Designing a minibinder for a CMP/dCMP-type deaminase

The target was a CMP/dCMP-type deaminase domain-containing protein from Pseudomonadales.

Target sequence: MTDDTDKAFLQQAIQLAIESVDEGGAPFGALVVHNGNVIARAGNRAKLDCDPTAHAEVAAIRMAGRMLRSAHMPEATLYASCEPCPMCLAATHWARIPRTVFAAPQETANRAGFADGNIAEQLYGQTHAVRPEQLGLTQIELENSAAPFQAWLKKHDLPPY

Starting minibinder: PTEEEIEEAREEMYDDARDYKRRHRRNGKLRLSYRQDQEDELIDKYADYFTAQQIFDVGDRFR

Backbone model:
Amino acid sequence: MTDDTDKAFLQQAIQLAIESVDEGGAPFGALVVHNGNVIARAGNRAKLDCDPTAHAEVAAIRMAGRMLRSAHMPEATLYASCEPCPMCLAATHWARIPRTVFAAPQETANRAGFADGNIAEQLYGQTHAVRPEQLGLTQIELENSAAPFQAWLKKHDLPPY
Amino acid sequence: PTEEEIEEAREEMYDDARDYKRRHRRNGKLRLSYRQDQEDELIDKYADYFTAQQIFDVGDRFR
Repeated sequence: MTDDTDKAFLQQAIQLAIESVDEGGAPFGALVVHNGNVIARAGNRAKLDCDPTAHAEVAAIRMAGRMLRSAHMPEATLYASCEPCPMCLAATHWARIPRTVFAAPQETANRAGFADGNIAEQLYGQTHAVRPEQLGLTQIELENSAAPFQAWLKKHDLPPY
Repeated sequence: PTEEEIEEAREEMYDDARDYKRRHRRNGKLRLSYRQDQEDELIDKYADYFTAQQIFDVGDRFR
């Protein structure tokens, strides 16, 4: 997968995150790509579904498993608009997804009021995954990575960054 | 599946997507929270007949 291809999929994940805000969800989006094709896409549904596990990444992984008729996806790549939280990163490993690419760092979510870093610190004693490349985790920062969070802050009448 | 089964499934998928929007629309549009549910239902029923992109294209017509 080339860097330009990864950026294009990340832009789709960012757009899903913006749409999620529009419809009352949190500013996160994710998609699963298998053999170069998007097979699942989702925004964050935690509030809308009253389901704390319904992060965009988990929803996309669940959809991809149903599309593939499989619990395991060793040839898939997950694209996330923001650094996955500990739950979502674990879900990628249970799904055997070897590669996850994300745009916004966890700090961007923390600055908008999302507590993923605090939960990681409670679970691991630190805010980020240790040795992210060994876990298949790659960041490609995009100039519009913060756009979903800016939309969230505006919608909720909160100060911008 | 046969060509006849695929064509019947295609017509049924369009009907299901349209009916889902009719039941859950607001201001003439399907809300995002129902878009993901709609796609999930279409995938459950039609993944053996169509690619993900074909299913997404049908759901997108009824947003």

Every structure and binding outcome described here was computed rather than measured.

Our calculations indicated that the first mutant, R31Y/G59A, strongly favored complex formation. In a binder loop, Arg31 had only grazed the target's Glu23, whereas the tyrosine ring rested against it. Position 59 made no lasting target contact, though alanine may have steadied the binder's third helix better than flexible glycine. Neither replacement could be credited alone, and the mutant became the parent sequence.

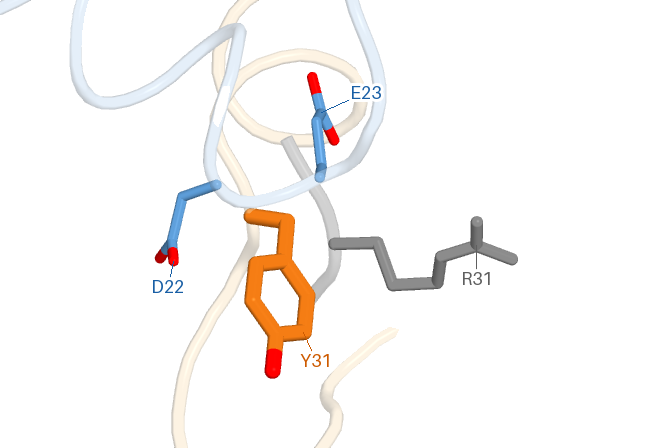
R31Y beside target Asp22 and Glu23, with the old side chain gray, the new one orange and target residues blue. These views use one predicted model apiece and draw its polar contacts as dashes; some don't hold up in repeat predictions, and the text doesn't count them.

The binder bearing Y31R/D40F was predicted to engage the target less tightly than the parent sequence. Arg31 lost the tyrosine's contact with target Glu23. In the second helix, Phe40 lay against target Arg62, Met63 and Arg66, but gave up the salt bridge from Asp40 to Arg66. The added packing apparently did not cover the losses.

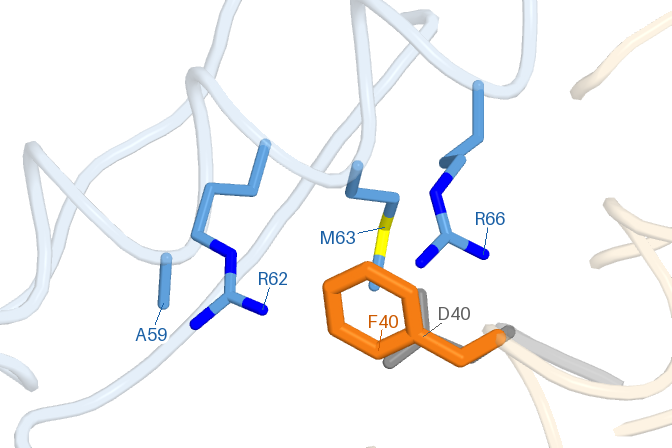
D40F with target Ala59, Arg62, Met63 and Arg66.

Our model suggested that S33G hindered recognition of the target. Ser33, in the binder's second helix, had hydrogen bonded to target Glu23 through its hydroxyl. Glycine kept backbone bonds to Glu23 and Arg45, but lacked that hydroxyl and may have loosened the helix.

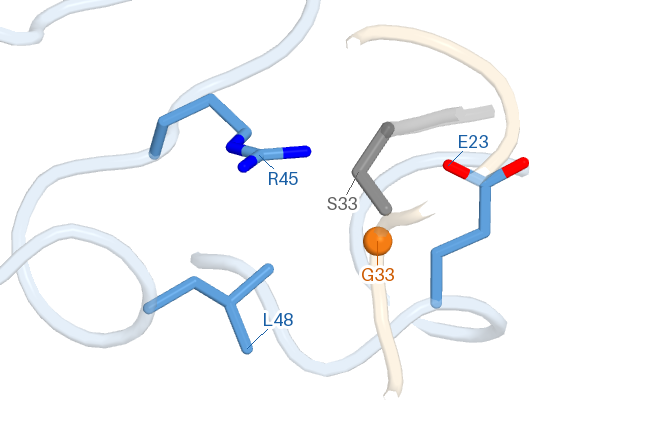
S33G with target Glu23, Arg45 and Leu48.

Following S33W, predicted binding was greatly reduced. Tryptophan reached the target's Leu48 but also gave up the side-chain hydrogen bond to Glu23. Together with the glycine mutant, this suggested a site suited to a small polar residue.

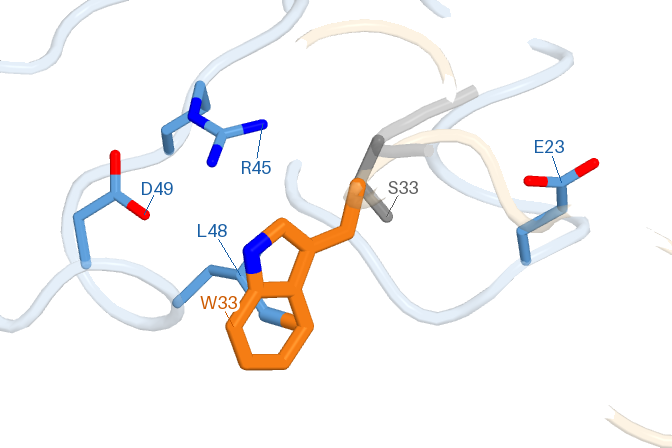
S33W with target Glu23, Arg45, Leu48 and Asp49.

Calculations indicated that L32I/E39Y strongly disfavored complex formation. On the binder's second helix, Leu32 had nestled against target Leu16, Glu19 and Ser20, while Glu39 paired with target Arg41. Isoleucine branches closer to the backbone and tyrosine is uncharged, but the mutant could not be placed reliably, so its contacts were unknown.

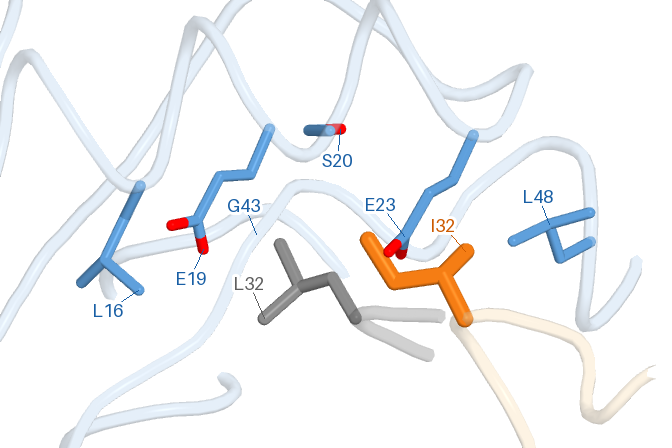
L32I with target Leu16, Glu19, Ser20, Glu23, Gly43 and Leu48.

The R35P/D44P/D48N mutant was expected to hold the target far less tightly than the parent sequence. The binder's Arg35, Asp44 and Asp48 had formed salt bridges with target Glu19, Arg66 and Arg69, respectively. All three charges were removed, and the prolines probably disrupted the second helix. No dependable binding arrangement emerged.

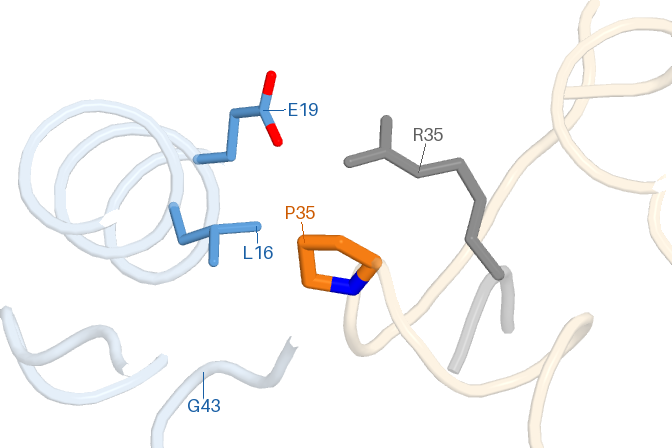
R35P, laid onto the parent's pose, with target Leu16, Glu19 and Gly43.

Our model suggested that D37W severely hindered recognition. Asp37, on the binder's second helix, had formed a salt bridge with target Arg45, which the neutral tryptophan only brushed. Binder Tyr31 and Leu32 lost contacts too, so the charge pair may have anchored this whole stretch.

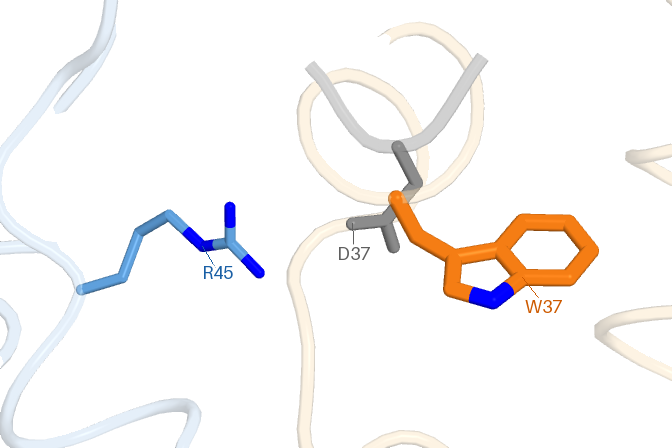
D37W with target Arg45.

After D48E/F56R/D60N, computed binding fell sharply. On the binder's third helix, Phe56 had covered target Val38, Ile39, Ala40, Arg41 and Met63, and Asp60 had paired with Arg41. A positive charge on this largely hydrophobic patch was plausibly costly, as was neutralizing Asp60 or lengthening the loop residue paired with target Arg69. With no trustworthy complex, these remained guesses.

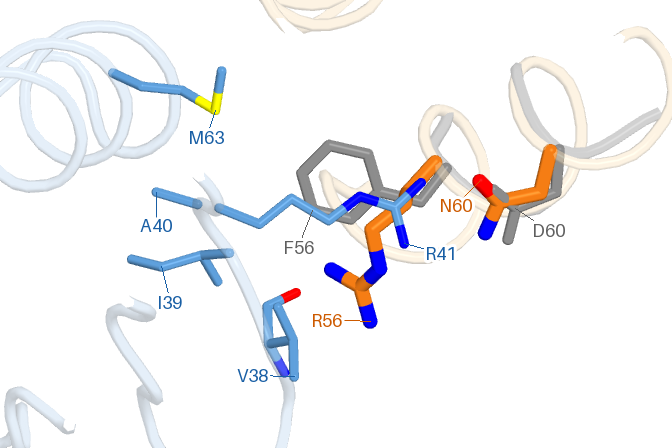
F56R and D60N, laid onto the parent's pose, with target Val38, Ile39, Ala40, Arg41 and Met63.

Our calculations indicated that I43T strongly disfavored complex formation. Ile43, on the binder's second helix, had pressed against target Met63, Arg66 and Met67. The smaller, more polar threonine kept only Met67, suggesting that this surface needed a substantial hydrophobic partner.

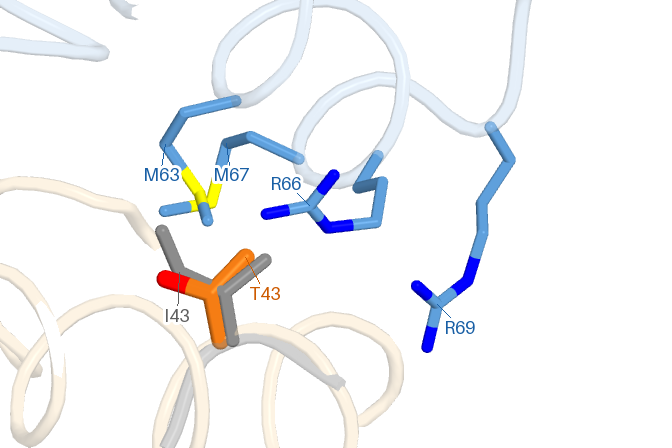
I43T with target Met63, Arg66, Met67 and Arg69.

The binder bearing K21Y/Y31R/D40F was predicted to engage the target more tightly than the parent sequence, which it replaced. Phe40 traded the aspartate's salt bridge for packing against target Met63 and Arg66, and this time Arg31 stayed against target Glu23. Only K21Y separated this mutant from the unfavorable Y31R/D40F, so it made the difference in that setting. Yet position 21, in the first helix, had no stable target contact before or after, leaving its effect unexplained.

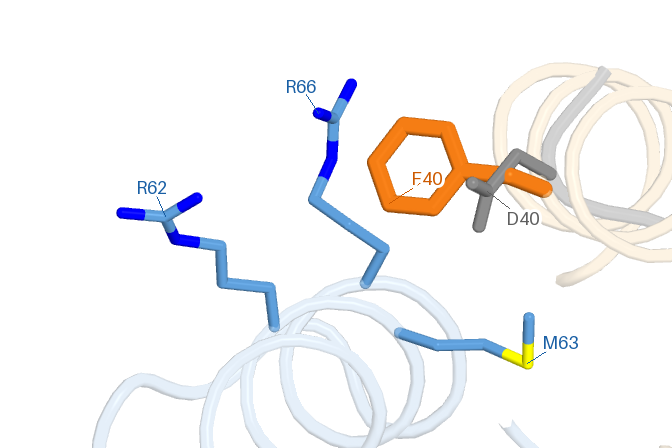
D40F with target Arg62, Met63 and Arg66.

The model suggested that L32T/F40T/A52W severely hindered recognition, and it gave no reliable placement. Threonines shrank the binder's Leu32, which had met target Glu19 and Ser20, and Phe40, which had met Met63 and Arg66. Tryptophan may also have crowded the spot where Ala52, on the third helix, fitted against target Ile39 and Met67.

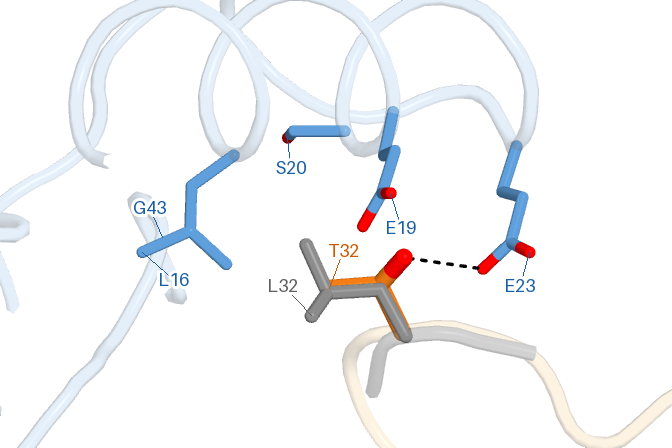
L32T with target Leu16, Glu19, Ser20, Glu23 and Gly43.

Following F50L, predicted binding was enhanced, and the replacement joined the parent sequence. Both side chains at this loop position only skimmed target Met67, so direct contact did not explain the gain. Binder Phe56 acquired a backbone hydrogen bond to target Arg41, perhaps reflecting a small shift of the third helix.

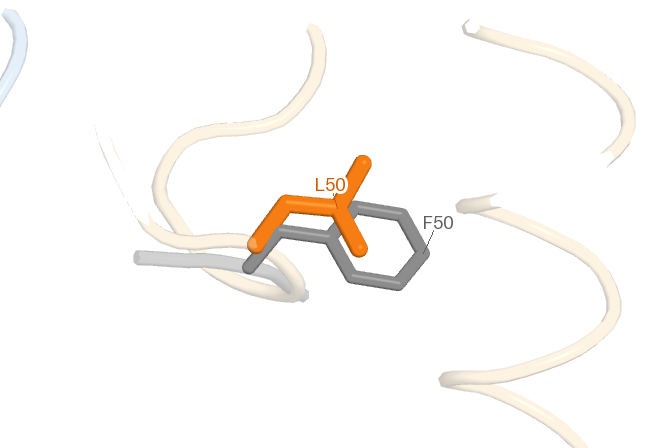
F50L, with no target residue near enough to draw.

Our calculations indicated that F56Y disfavored complex formation. Tyrosine still met target Ile39, Ala40 and Arg41, but lost Val38, Met63 and the backbone bond to Arg41. The added hydroxyl probably kept the ring from settling into this mostly nonpolar patch.

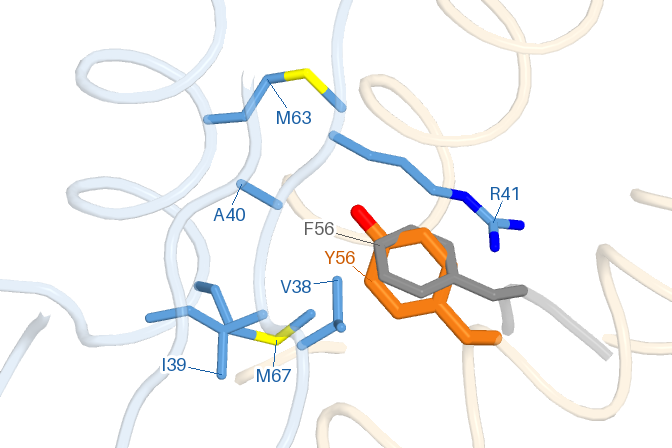
F56Y with target Val38, Ile39, Ala40, Arg41, Met63 and Met67.

With K29E, the binder was predicted to engage the target about as tightly as the parent sequence, which was retained. Lys29, in a binder loop, had scarcely reached target Asp22, and glutamate made no persistent contact. Charge seemed to matter little at this edge of the interface.

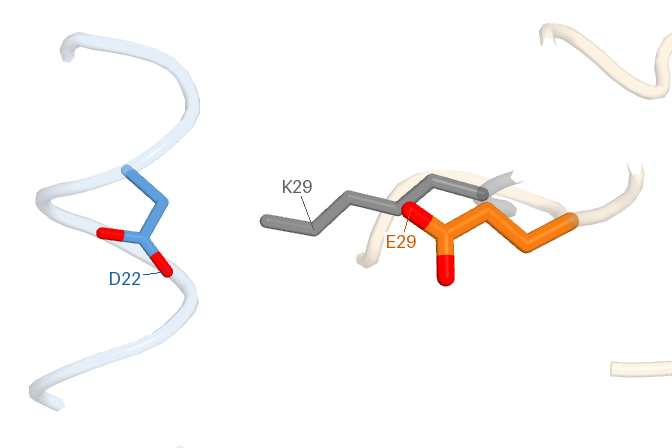
K29E with target Asp22.

Our model suggested that E39S had little effect on recognition, and it was not carried forward. Serine lost the salt bridge to target Arg41 and touched Met63 instead. That bridge appeared dispensable, perhaps because binder Asp60 also paired with Arg41.

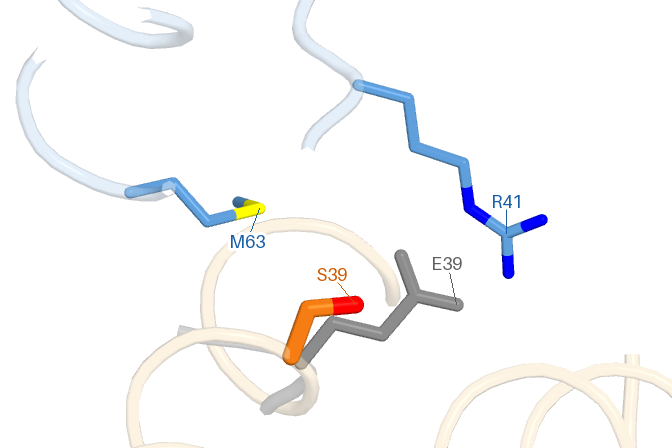
E39S with target Arg41 and Met63.

Following L32A/E39Y, modelled binding was greatly reduced. Ala32 touched target Glu23 in place of leucine's packing against Glu19 and Ser20, while Tyr39 exchanged the Arg41 bridge for contact with target Met63. Since serine had been tolerated at position 39, the missing leucine or the bulky tyrosine was a likelier cause than the lost charge.

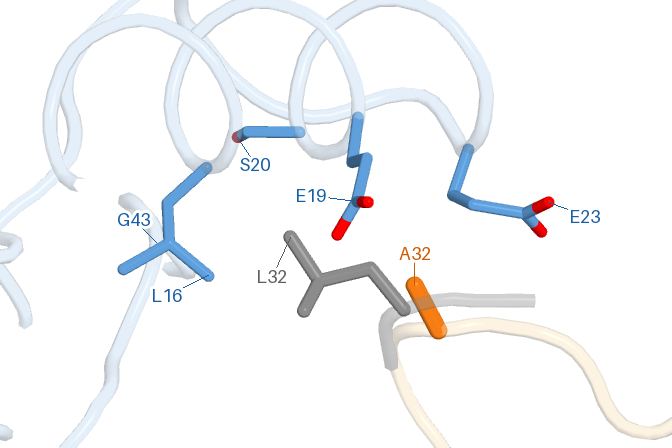
L32A with target Leu16, Glu19, Ser20, Glu23 and Gly43.

Calculations on S33W, now made in the updated parent sequence, indicated that it strongly disfavored complex formation. The ring lay against target Arg45 and Leu48, but once more the extra packing apparently could not replace serine's small size and hydrogen bond to Glu23.

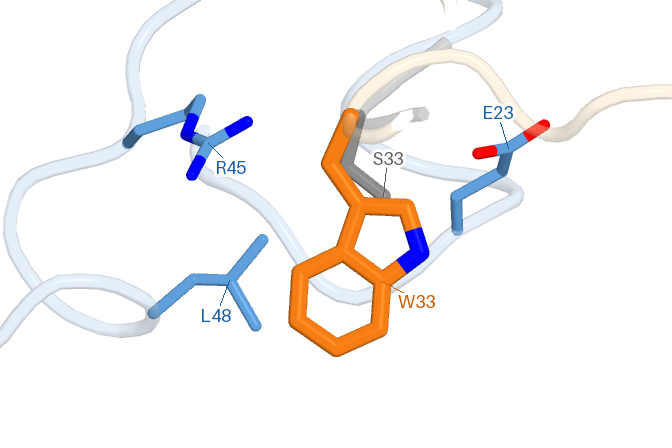
S33W with target Glu23, Arg45 and Leu48.

The binder bearing S33I/Q36A/D37S was predicted to engage the target far less tightly than the parent sequence. Three polar links from the second helix vanished together: Ser33 to target Glu23, Gln36 to the backbone of target Gly43, and Asp37 to target Arg45. Binder Leu32 also shifted away from Glu19 and Ser20. No single replacement could be blamed.

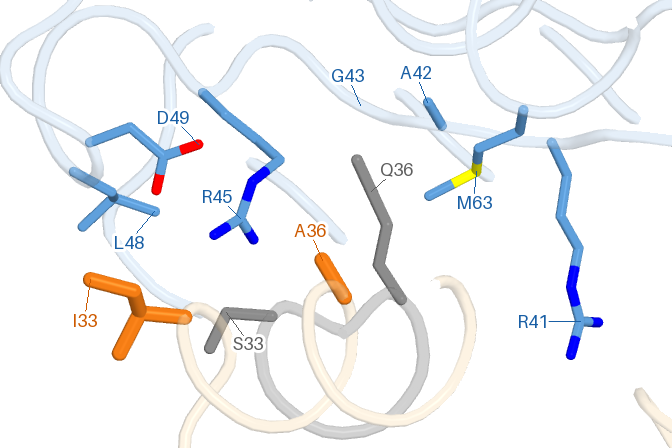
Q36A and S33I with target Arg41, Ala42, Gly43, Arg45, Leu48, Asp49 and Met63.

The best design overall was the F50L mutant, which carried K21Y/D40F/F50L/G59A relative to the start, with position 31 back to arginine. It was predicted to bind far better than the starting minibinder, with a confidently modelled interface.

Final sequence: PTEEEIEEAREEMYDDARDYYRRHRRNGKLRLSYRQDQEFELIDKYADYLTAQQIFDVADRFR

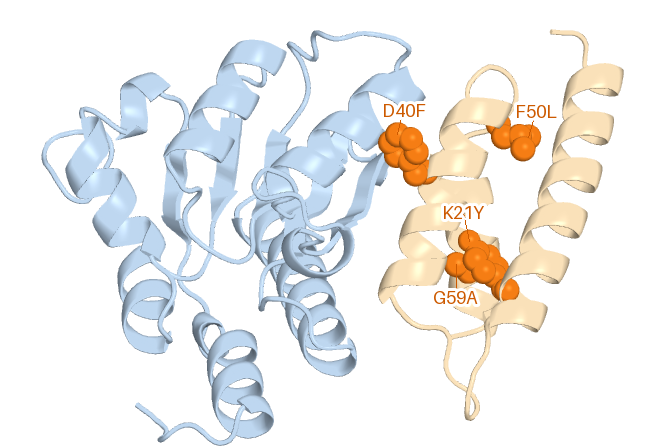
The final complex, with the target pale blue, the binder pale orange and side chains that differ from the start as orange spheres.

The predictions favored a binder that covered the target's hydrophobic surface around Ile39, Met63 and Met67. Single replacements supported an aliphatic Ile43 and a Phe56 ring without a hydroxyl, while a small Ala52 and an aromatic Phe40 completed that surface in the best design. Toward target Glu23 and Arg45, the model preferred a small hydrogen-bonding Ser33 and an acidic Asp37. The binder's Leu32, Gln36 and Arg35, and the aspartates at 44, 48 and 60 that faced target arginines, also looked worth keeping, though they were changed only in combinations.

Binder positions 29 and 39 tolerated glutamate and serine, respectively, and Tyr21 and Leu50 suggested that residues with little target contact could still help. The predictions argued against tryptophan at 33 or 37, added polarity at 43 or 56, and probably proline in the second helix.